Scientist: The target is a FecR protein domain-containing protein from Hyphomicrobiales.

Target sequence: MTVFARSIGVVLFYLFLSEMAVAQTSDVKCQTVSATGPAQTLRCDGGITITAENGAQYTLSDTNRDGRVDSVELGSQAILLEVPKVPKGKRFTVTTPQAIAAVRGTKWAVDTTGQKTSVFVVNGRVAVRRRSADRQSVILGPGDGVDVEDTTPLVVKRWPAPRVAALMARLGQ

Starting minibinder sequence: NAEDNVKQNAGPEVLRAYRAEARRQIRELEAQGRYGAEYKELRALLDQLEDEYEMVLFLLRLAGQQ

Co-folded model of the target and the binder:
């Protein structure tokens, strides 16, 4: 009699533990590190740091389901990304209305306003192409920027310091 | 310079050619026994070109899936 009652209690307890364990299988986890000033900083699983201009619209994804954020879709305004160097064959991507970019081990910013995406690199290398256009790809290194529009060829330029400072100020930098 | 040209036109064929040239220059230094600063700079450049090539191939694969 007491053995039967204890067996029922043990089963219910194990069922609760099982459900708790299943509830911890979230694919994307980010924590707010800073939210003061003009931008908000998140740290995500996989070592990604994202600083987003207040009001920026973006979506994070773990497309390969490995528990690490591996892509961002940016719809408006600016973000600054710090992406760690990961094993070969893996890349971090950003998509905007005008551009798609791939990186590995970079610090860089993306700004989407109207019909234009601007990309600027602080450290590392970034490959960028237009989403809707020909097969032109460009490579950005530290201090380089590109303005991506639907109909114009991509031109990589060294950005002047005032332009860099203006973008970084929007990002609380 | 060659780096600026690659930046503006980073197609797979262009990057492949620059990787091959960097490798050729490395082999020439190796044949001369020259493993100093120039050799180390060329090895670093080759590593950079290989990473850029892989990034560009990745973007093309993503474009082909859209």
């Amino acid at each position: 009699m007491t053995v039967f009652a204890r067996s029922i209690g043990v089963v219910l307890f194990y069922l609760f533990l099982s459900e708790m364990a299943v509830a911890q299988t979230s694919d994307v986890k980010c924590q707010t590190v800073s939210a003061t000033g003009p931008a908000q900083t998140l740290r995500c699983d996989g070592g990604i740091t994202i600083t987003a201009e207040n009001g920026a619209q973006y979506t994070l994804s773990d497309t390969n389901r490995d528990g690490r954020v591996d892509s961002v879709e940016l719809g408006s305004q600016a973000i600054l990304l710090e992406v760690p160097k990961v094993p070969k064959g893996k890349r971090f991507t950003v998509t905007t209305p005008q551009a798609i970019a791939a990186v590995r081990g970079t610090k860089w910013a993306v700004d989407t306003t109207g019909q234009k995406t601007s990309v600027f690199v602080v450290n590392g290398r970034v490959a960028v192409r237009r989403r809707s256009a020909d097969r032109q790809s460009v490579i950005l290194g530290p201090g380089d920027g590109v303005d991506v529009e639907d109909t114009t060829p991509l031109v990589v330029k060294r950005w002047p310091a005032p332009r860099v400072a203006a973008l970084m100020a929007r990002l609380g930098q | 310079n060659a780096e600026d040209n690659v930046k503006q036109n980073a197609g797979p064929e262009v990057l492949r050619a620059y990787r091959a040239e960097a490798r050729r220059q490395i082999r020439e230094l190796e044949a001369q026994g020259r493993y100093g600063a120039e050799y180390k700079e060329l090895r670093a450049l080759l590593d950079q070109l290989e990473d850029e090539y892989e990034m560009v191939l990745f973007l093309l694969r993503l474009a082909g899936q859209q």

Colleague: All structures and binding outcomes here are computed predictions, with no experiments behind them.

Scientist: I only have budget for candidates that improve binding. Does G11T+E54L qualify?

Colleague: It qualifies; predicted binding goes up, making it the incumbent. Binder L54 gives up a salt bridge with target R91 and only grazes it, while binder T11 brushes target R135. These contacts don't explain the gain.

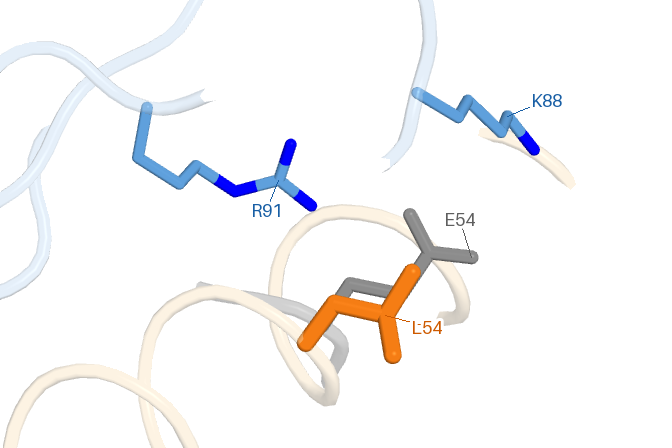
E54L beside target K88 and R91, with the old side chain gray, the new one orange and target residues blue. Only one of the repeated predictions is pictured each time, with dashes for its possible hydrogen bonds; a bond that most other predictions lack is treated as absent in the text.

Scientist: Does K7F+M55K make the binder less effective?

Colleague: Yes, far less effective in the prediction, with no reliable placement on the target. In the incumbent, K7 on helix 1 pairs with target D144, and M55 on helix 3 rests against target R91, A102, V103 and A127. Losing that charge pair, or putting lysine against a partly nonpolar patch beside an arginine, could each hurt.

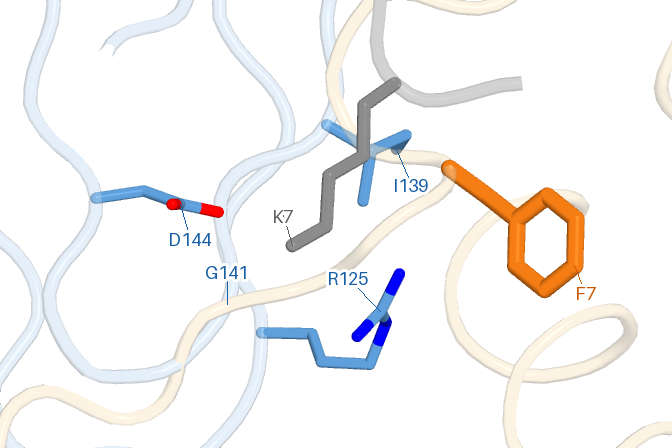
K7F overlaid on the earlier design's pose, with target R125, I139 and D144.

Scientist: Would N9L+M55N outcompete the incumbent?

Colleague: No, it is predicted to lose badly, and its binding position is uncertain. The binder's loop residue N9 only skims target S137, so losing methionine's long nonpolar side chain seems the likelier cause.

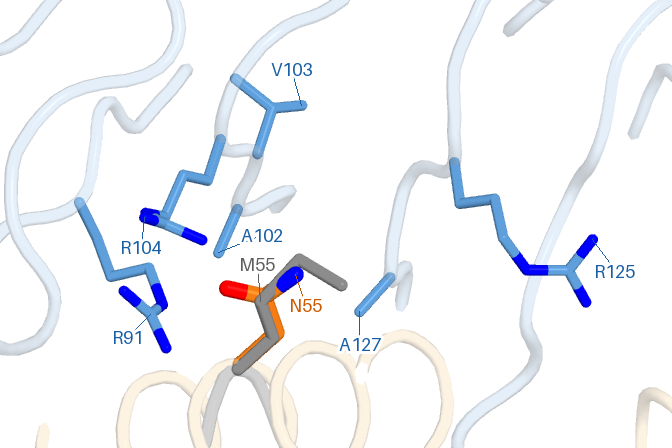
M55N overlaid on the earlier design's pose, with target R91, A102, V103 and A127.

Scientist: Rate E52T+Q65Y as positive, negative or null for affinity.

Colleague: Strongly negative, by prediction. On helix 3, binder T52 still meets target I139 but lacks glutamate's salt bridge with target R125. That loss may outweigh the new packing of Y65, in the binder's tail, against target A133 and R135.

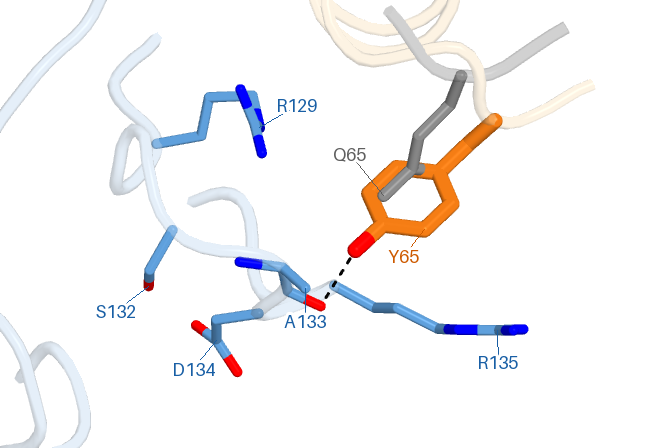
Q65Y with target R129, A133 and R135.

Scientist: For my report, what is the expected effect of K7Y+Q8M?

Colleague: It is expected to diminish binding greatly. Binder K7 holds target D144 and the I139 backbone, while binder Q8 hydrogen-bonds to target Q136 and the V156 backbone. Tyrosine keeps no lasting contact and methionine merely brushes target S137, suggesting that helix 1 loses its anchor.

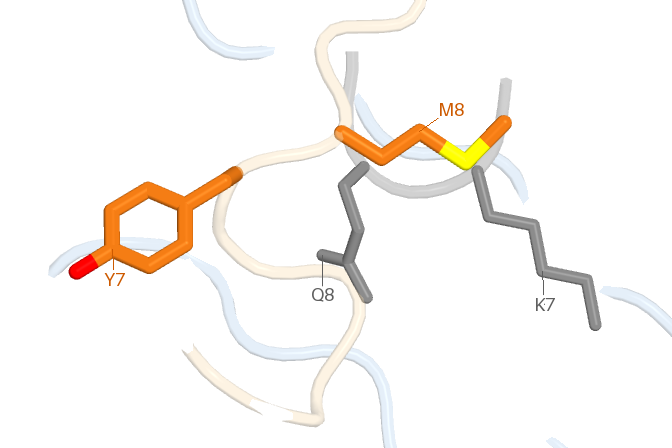
K7Y+Q8M with the old binder overlaid on the new pose and no target residue close enough to draw.

Scientist: Does E3H+F58G earn a place in my budget?

Colleague: It doesn't; predicted binding goes down. Histidine loses binder E3's salt bridge with target R125, and glycine removes the ring lying against target R91 and T93. Glycine may also destabilize helix 3.

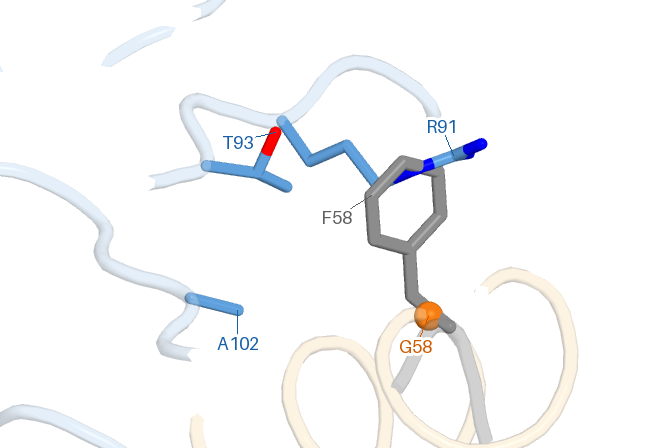
F58G with target R91, T93 and A102.

Scientist: Does E52H+A63E leave the binder less effective?

Colleague: Yes, much less effective as modelled. Binder E63 adds salt bridges with target R129 and R135, but binder H52, though still against target R125 and I139, loses its charge pairing. The negative charge may matter more at position 52.

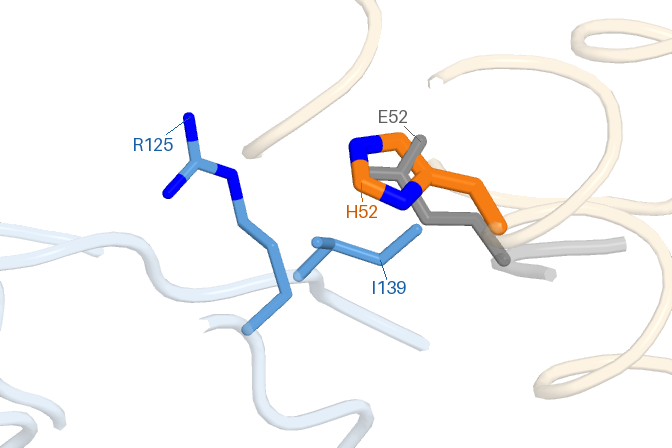
E52H with target R125 and I139.

Scientist: Would F58E+L59I beat the incumbent for the target?

Colleague: Yes, it is predicted to, and both substitutions carry forward. Binder E58 retains phenylalanine's contacts with target R91 and T93 and adds A102. Binder I59 covers the same target strands as leucine, I100 to A102 and A127 to R129. Elsewhere, binder Q8 gains a hydrogen bond to the target's L154 backbone. Neither substitution can be credited alone.

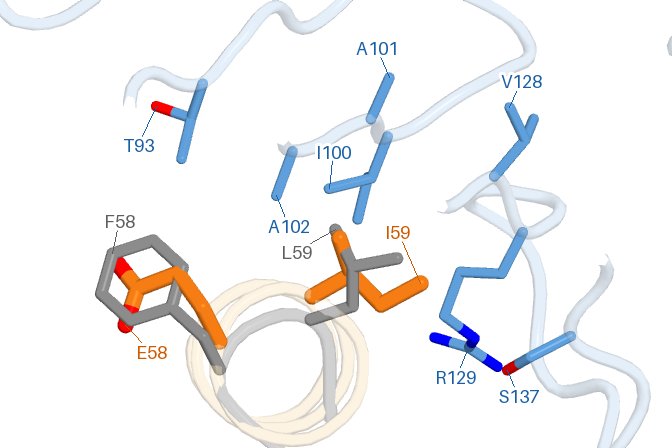
F58E+L59I with target T93, I100, A102 and R129.

Scientist: Is Q8Y+I59L positive, negative or null for affinity?

Colleague: Sharply negative, as computed. Binder Y8 keeps the hydrogen bond to target V156 but loses those to Q136 and L154. Restoring leucine leaves binder position 59 with the same partners, so the contacts point tentatively to the missing glutamine.

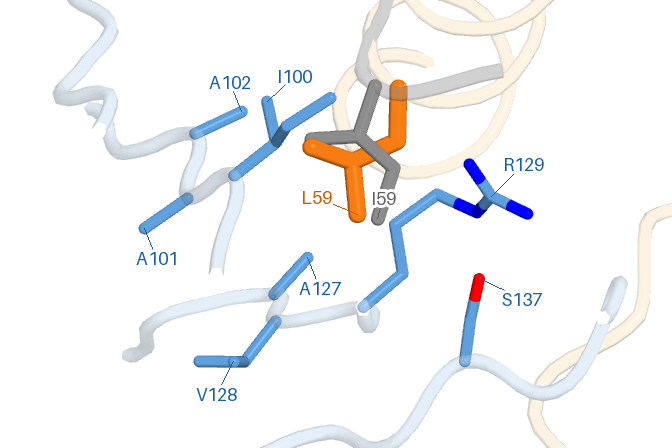
I59L with target I100, A102, A127 and R129.

Scientist: Briefly, what should I expect from K7W+V56N?

Colleague: Expect much weaker binding, with no dependable bound arrangement. Tryptophan cannot replace binder K7's salt bridge with target D144. Asparagine also puts a polar group where binder V56 lightly meets target A127, S137 and I139, a mostly nonpolar spot that may suit it poorly.

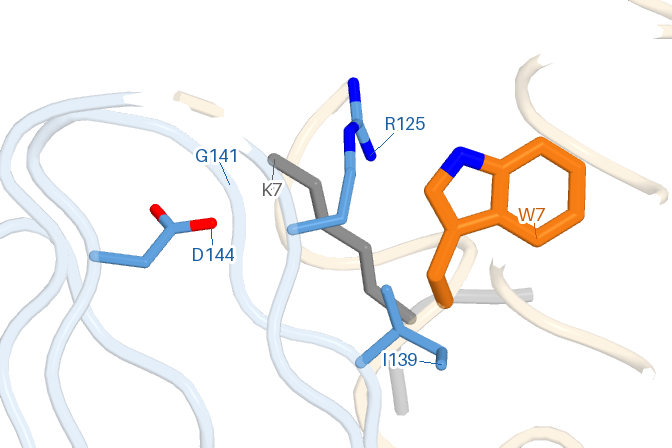
K7W overlaid on the earlier design's pose, with target R125, I139 and D144.

Scientist: Does N9H+L60N qualify for the budget?

Colleague: It does; predicted binding rises, and it becomes the incumbent. Binder position 9 still just skims target S137. On helix 3, N60 turns leucine's faint contact with target R129 into a hydrogen bond, plausibly because an amide oxygen suits arginine. Binder A10 also gains a hydrogen bond to target S137, so either substitution could contribute.

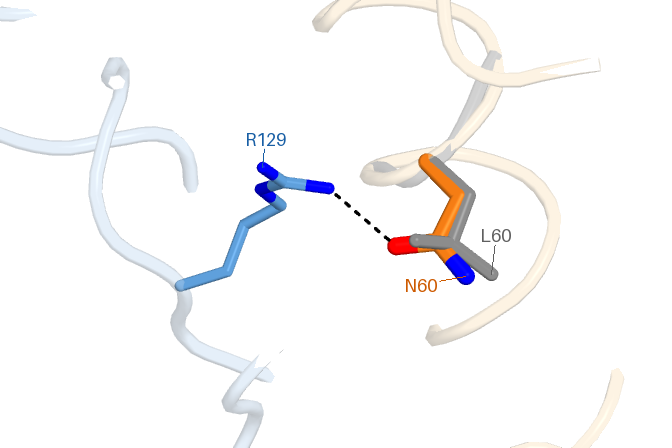
L60N with target R129.

Scientist: Does Q8L+M55L render the binder less effective?

Colleague: Yes, it is predicted to be far less effective. Binder L8 loses the hydrogen bonds to the target's L154 and V156 backbone, and neighbouring binder K7 lets go of target I139. Binder L55 stays on target A102 and V103, trading R125 for R91 and A127, so helix 1 looks the likelier problem.

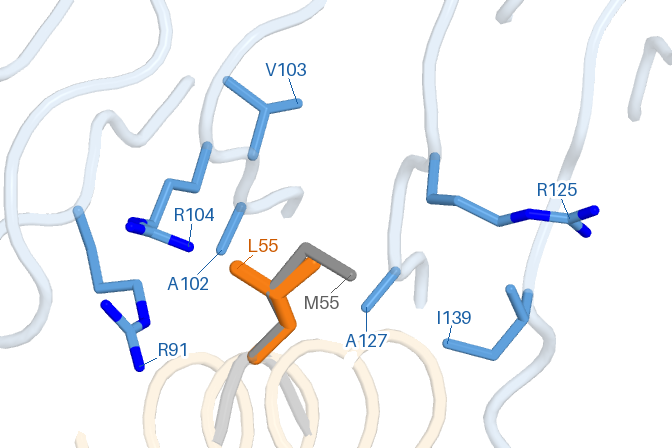
M55L with target R91, A102, V103 and R125.

Scientist: Would E3D+Q8F outcompete the incumbent?

Colleague: No, it is expected to lose by a wide margin. The shorter binder D3 drops the salt bridge with target R125, and binder F8 finds no stable partner in place of glutamine's hydrogen bonds. Binder K7 again separates from target I139.

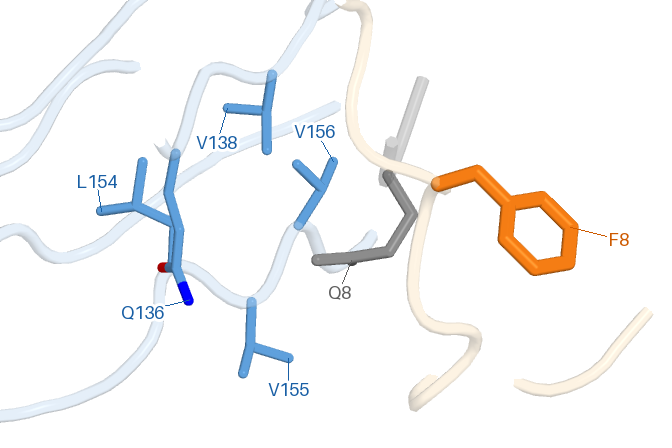
Q8F with target Q136, L154 and V156.

Scientist: How does V56I+E58T rate for affinity?

Colleague: About null, by prediction, so the incumbent stays. Binder I56 sits more fully against target A127 and I139 than valine does, while binder position 58 shifts from target R91 to A102. Binder D51 loses a salt bridge with target K85, so gains and losses may cancel.

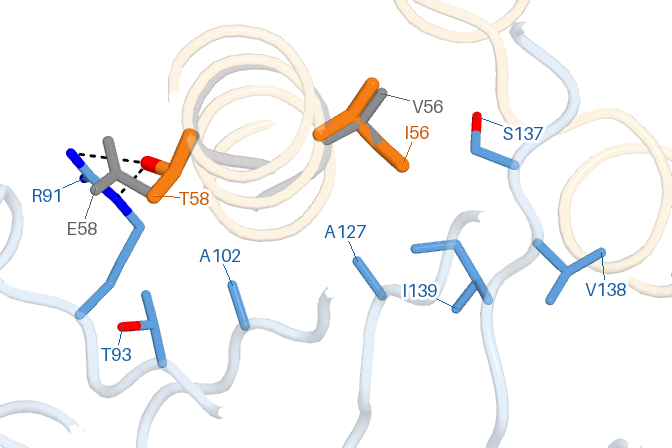
V56I+E58T with target R91, A102, A127 and I139.

Scientist: What expected effect should I report for Q8V+M55L?

Colleague: A large expected drop in binding. Binder V8 only grazes target S137 and V138, and its side chain cannot hydrogen-bond to target L154 or V156. Binder L55 again keeps contact with target A102 and V103, but both candidates carrying it also replace Q8, leaving its own effect unknown.

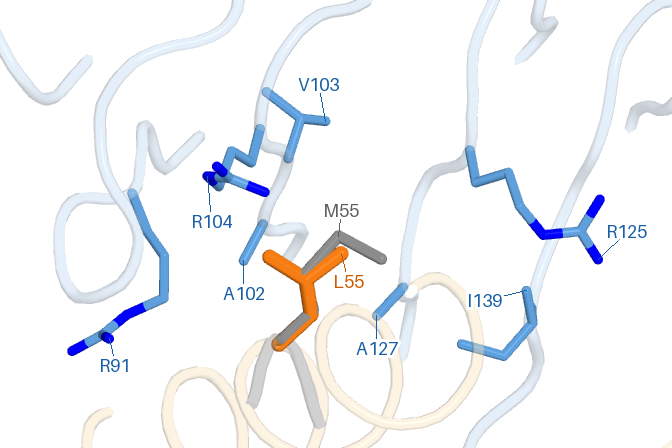
M55L with target A102, V103, R125 and A127.

Scientist: Is K7L+Q65M worth my budget?

Colleague: It isn't; predicted binding falls steeply. Binder L7 keeps the backbone hydrogen bond and packing with target I139 but loses the salt bridge with D144. Binder position 65 has no lasting contact before or after, which suggests that lysine's charge matters.

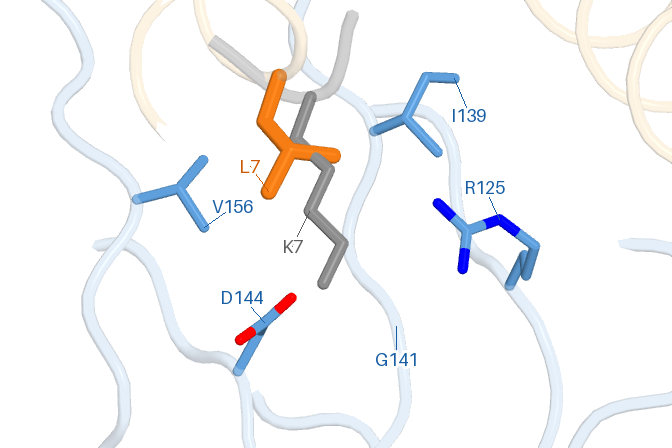
K7L with target R125, I139 and D144.

Scientist: Does M55F+L62R make the binder less effective?

Colleague: Yes, far less effective as modelled. Binder F55 keeps target V103 but exchanges A102 and R125 for R91, R104 and A127. Binder R62 stays against target T93 and I100 and adds a hydrogen bond to T93, while binder E3 and K7 lose contacts. A bulky ring shifting the fit, or a charge beside nonpolar target I100, could be responsible.

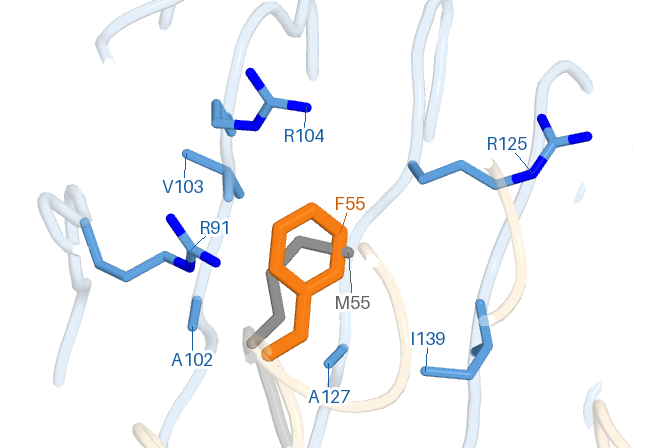
M55F with target R91, V103, R104 and A127.

Scientist: Which design ranks best overall?

Colleague: The one carrying G11T+E54L, F58E+L59I and N9H+L60N. It is predicted to bind far better than the start, with a confidently modelled interface.

Final sequence: NAEDNVKQHATPEVLRAYRAEARRQIRELEAQGRYGAEYKELRALLDQLEDEYLMVLEINRLAGQQ

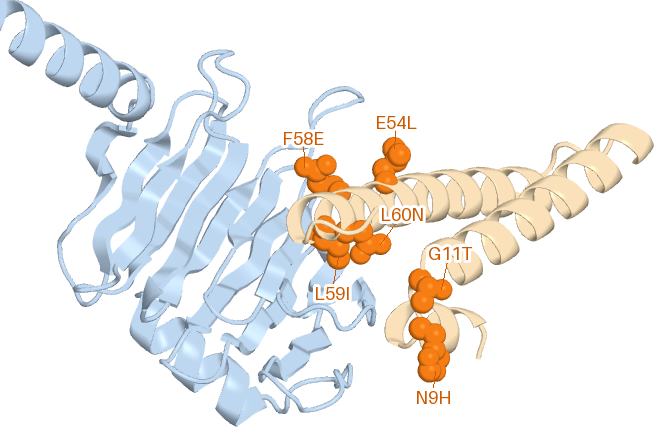
The whole final complex, with the target pale blue, the binder pale orange and side chains that differ from the start as orange spheres.

Scientist: What does this target want from a binder?

Colleague: The substitutions come in pairs, so individual preferences are inferred. The predictions favor a polar anchor on helix 1: positive K7 facing target D144, and the amide of Q8 bonding to the target's L154 and V156 backbone. Backbone hydrogen bonds from binder K7 and A10 to target I139 and S137 support it.

On helix 3, they favor medium-sized nonpolar side chains, M55, I59 and L62, over the target strands around I100 to V103 and A127 to R129. Acidic residues meet the surrounding positive charges, with binder E3 and E52 at target R125 and binder D51 at target K85 and R104. Binder N60 offers target R129 a hydrogen bond, while binder position 58 appears to accept glutamate or threonine.

The predictions argue against nonpolar or aromatic replacements at binder positions 7 and 8, removing the acid at 52, polar or aromatic residues at 55, and glycine at 58. Extra contacts near the binder's tail don't appear to repay a weakened central interface.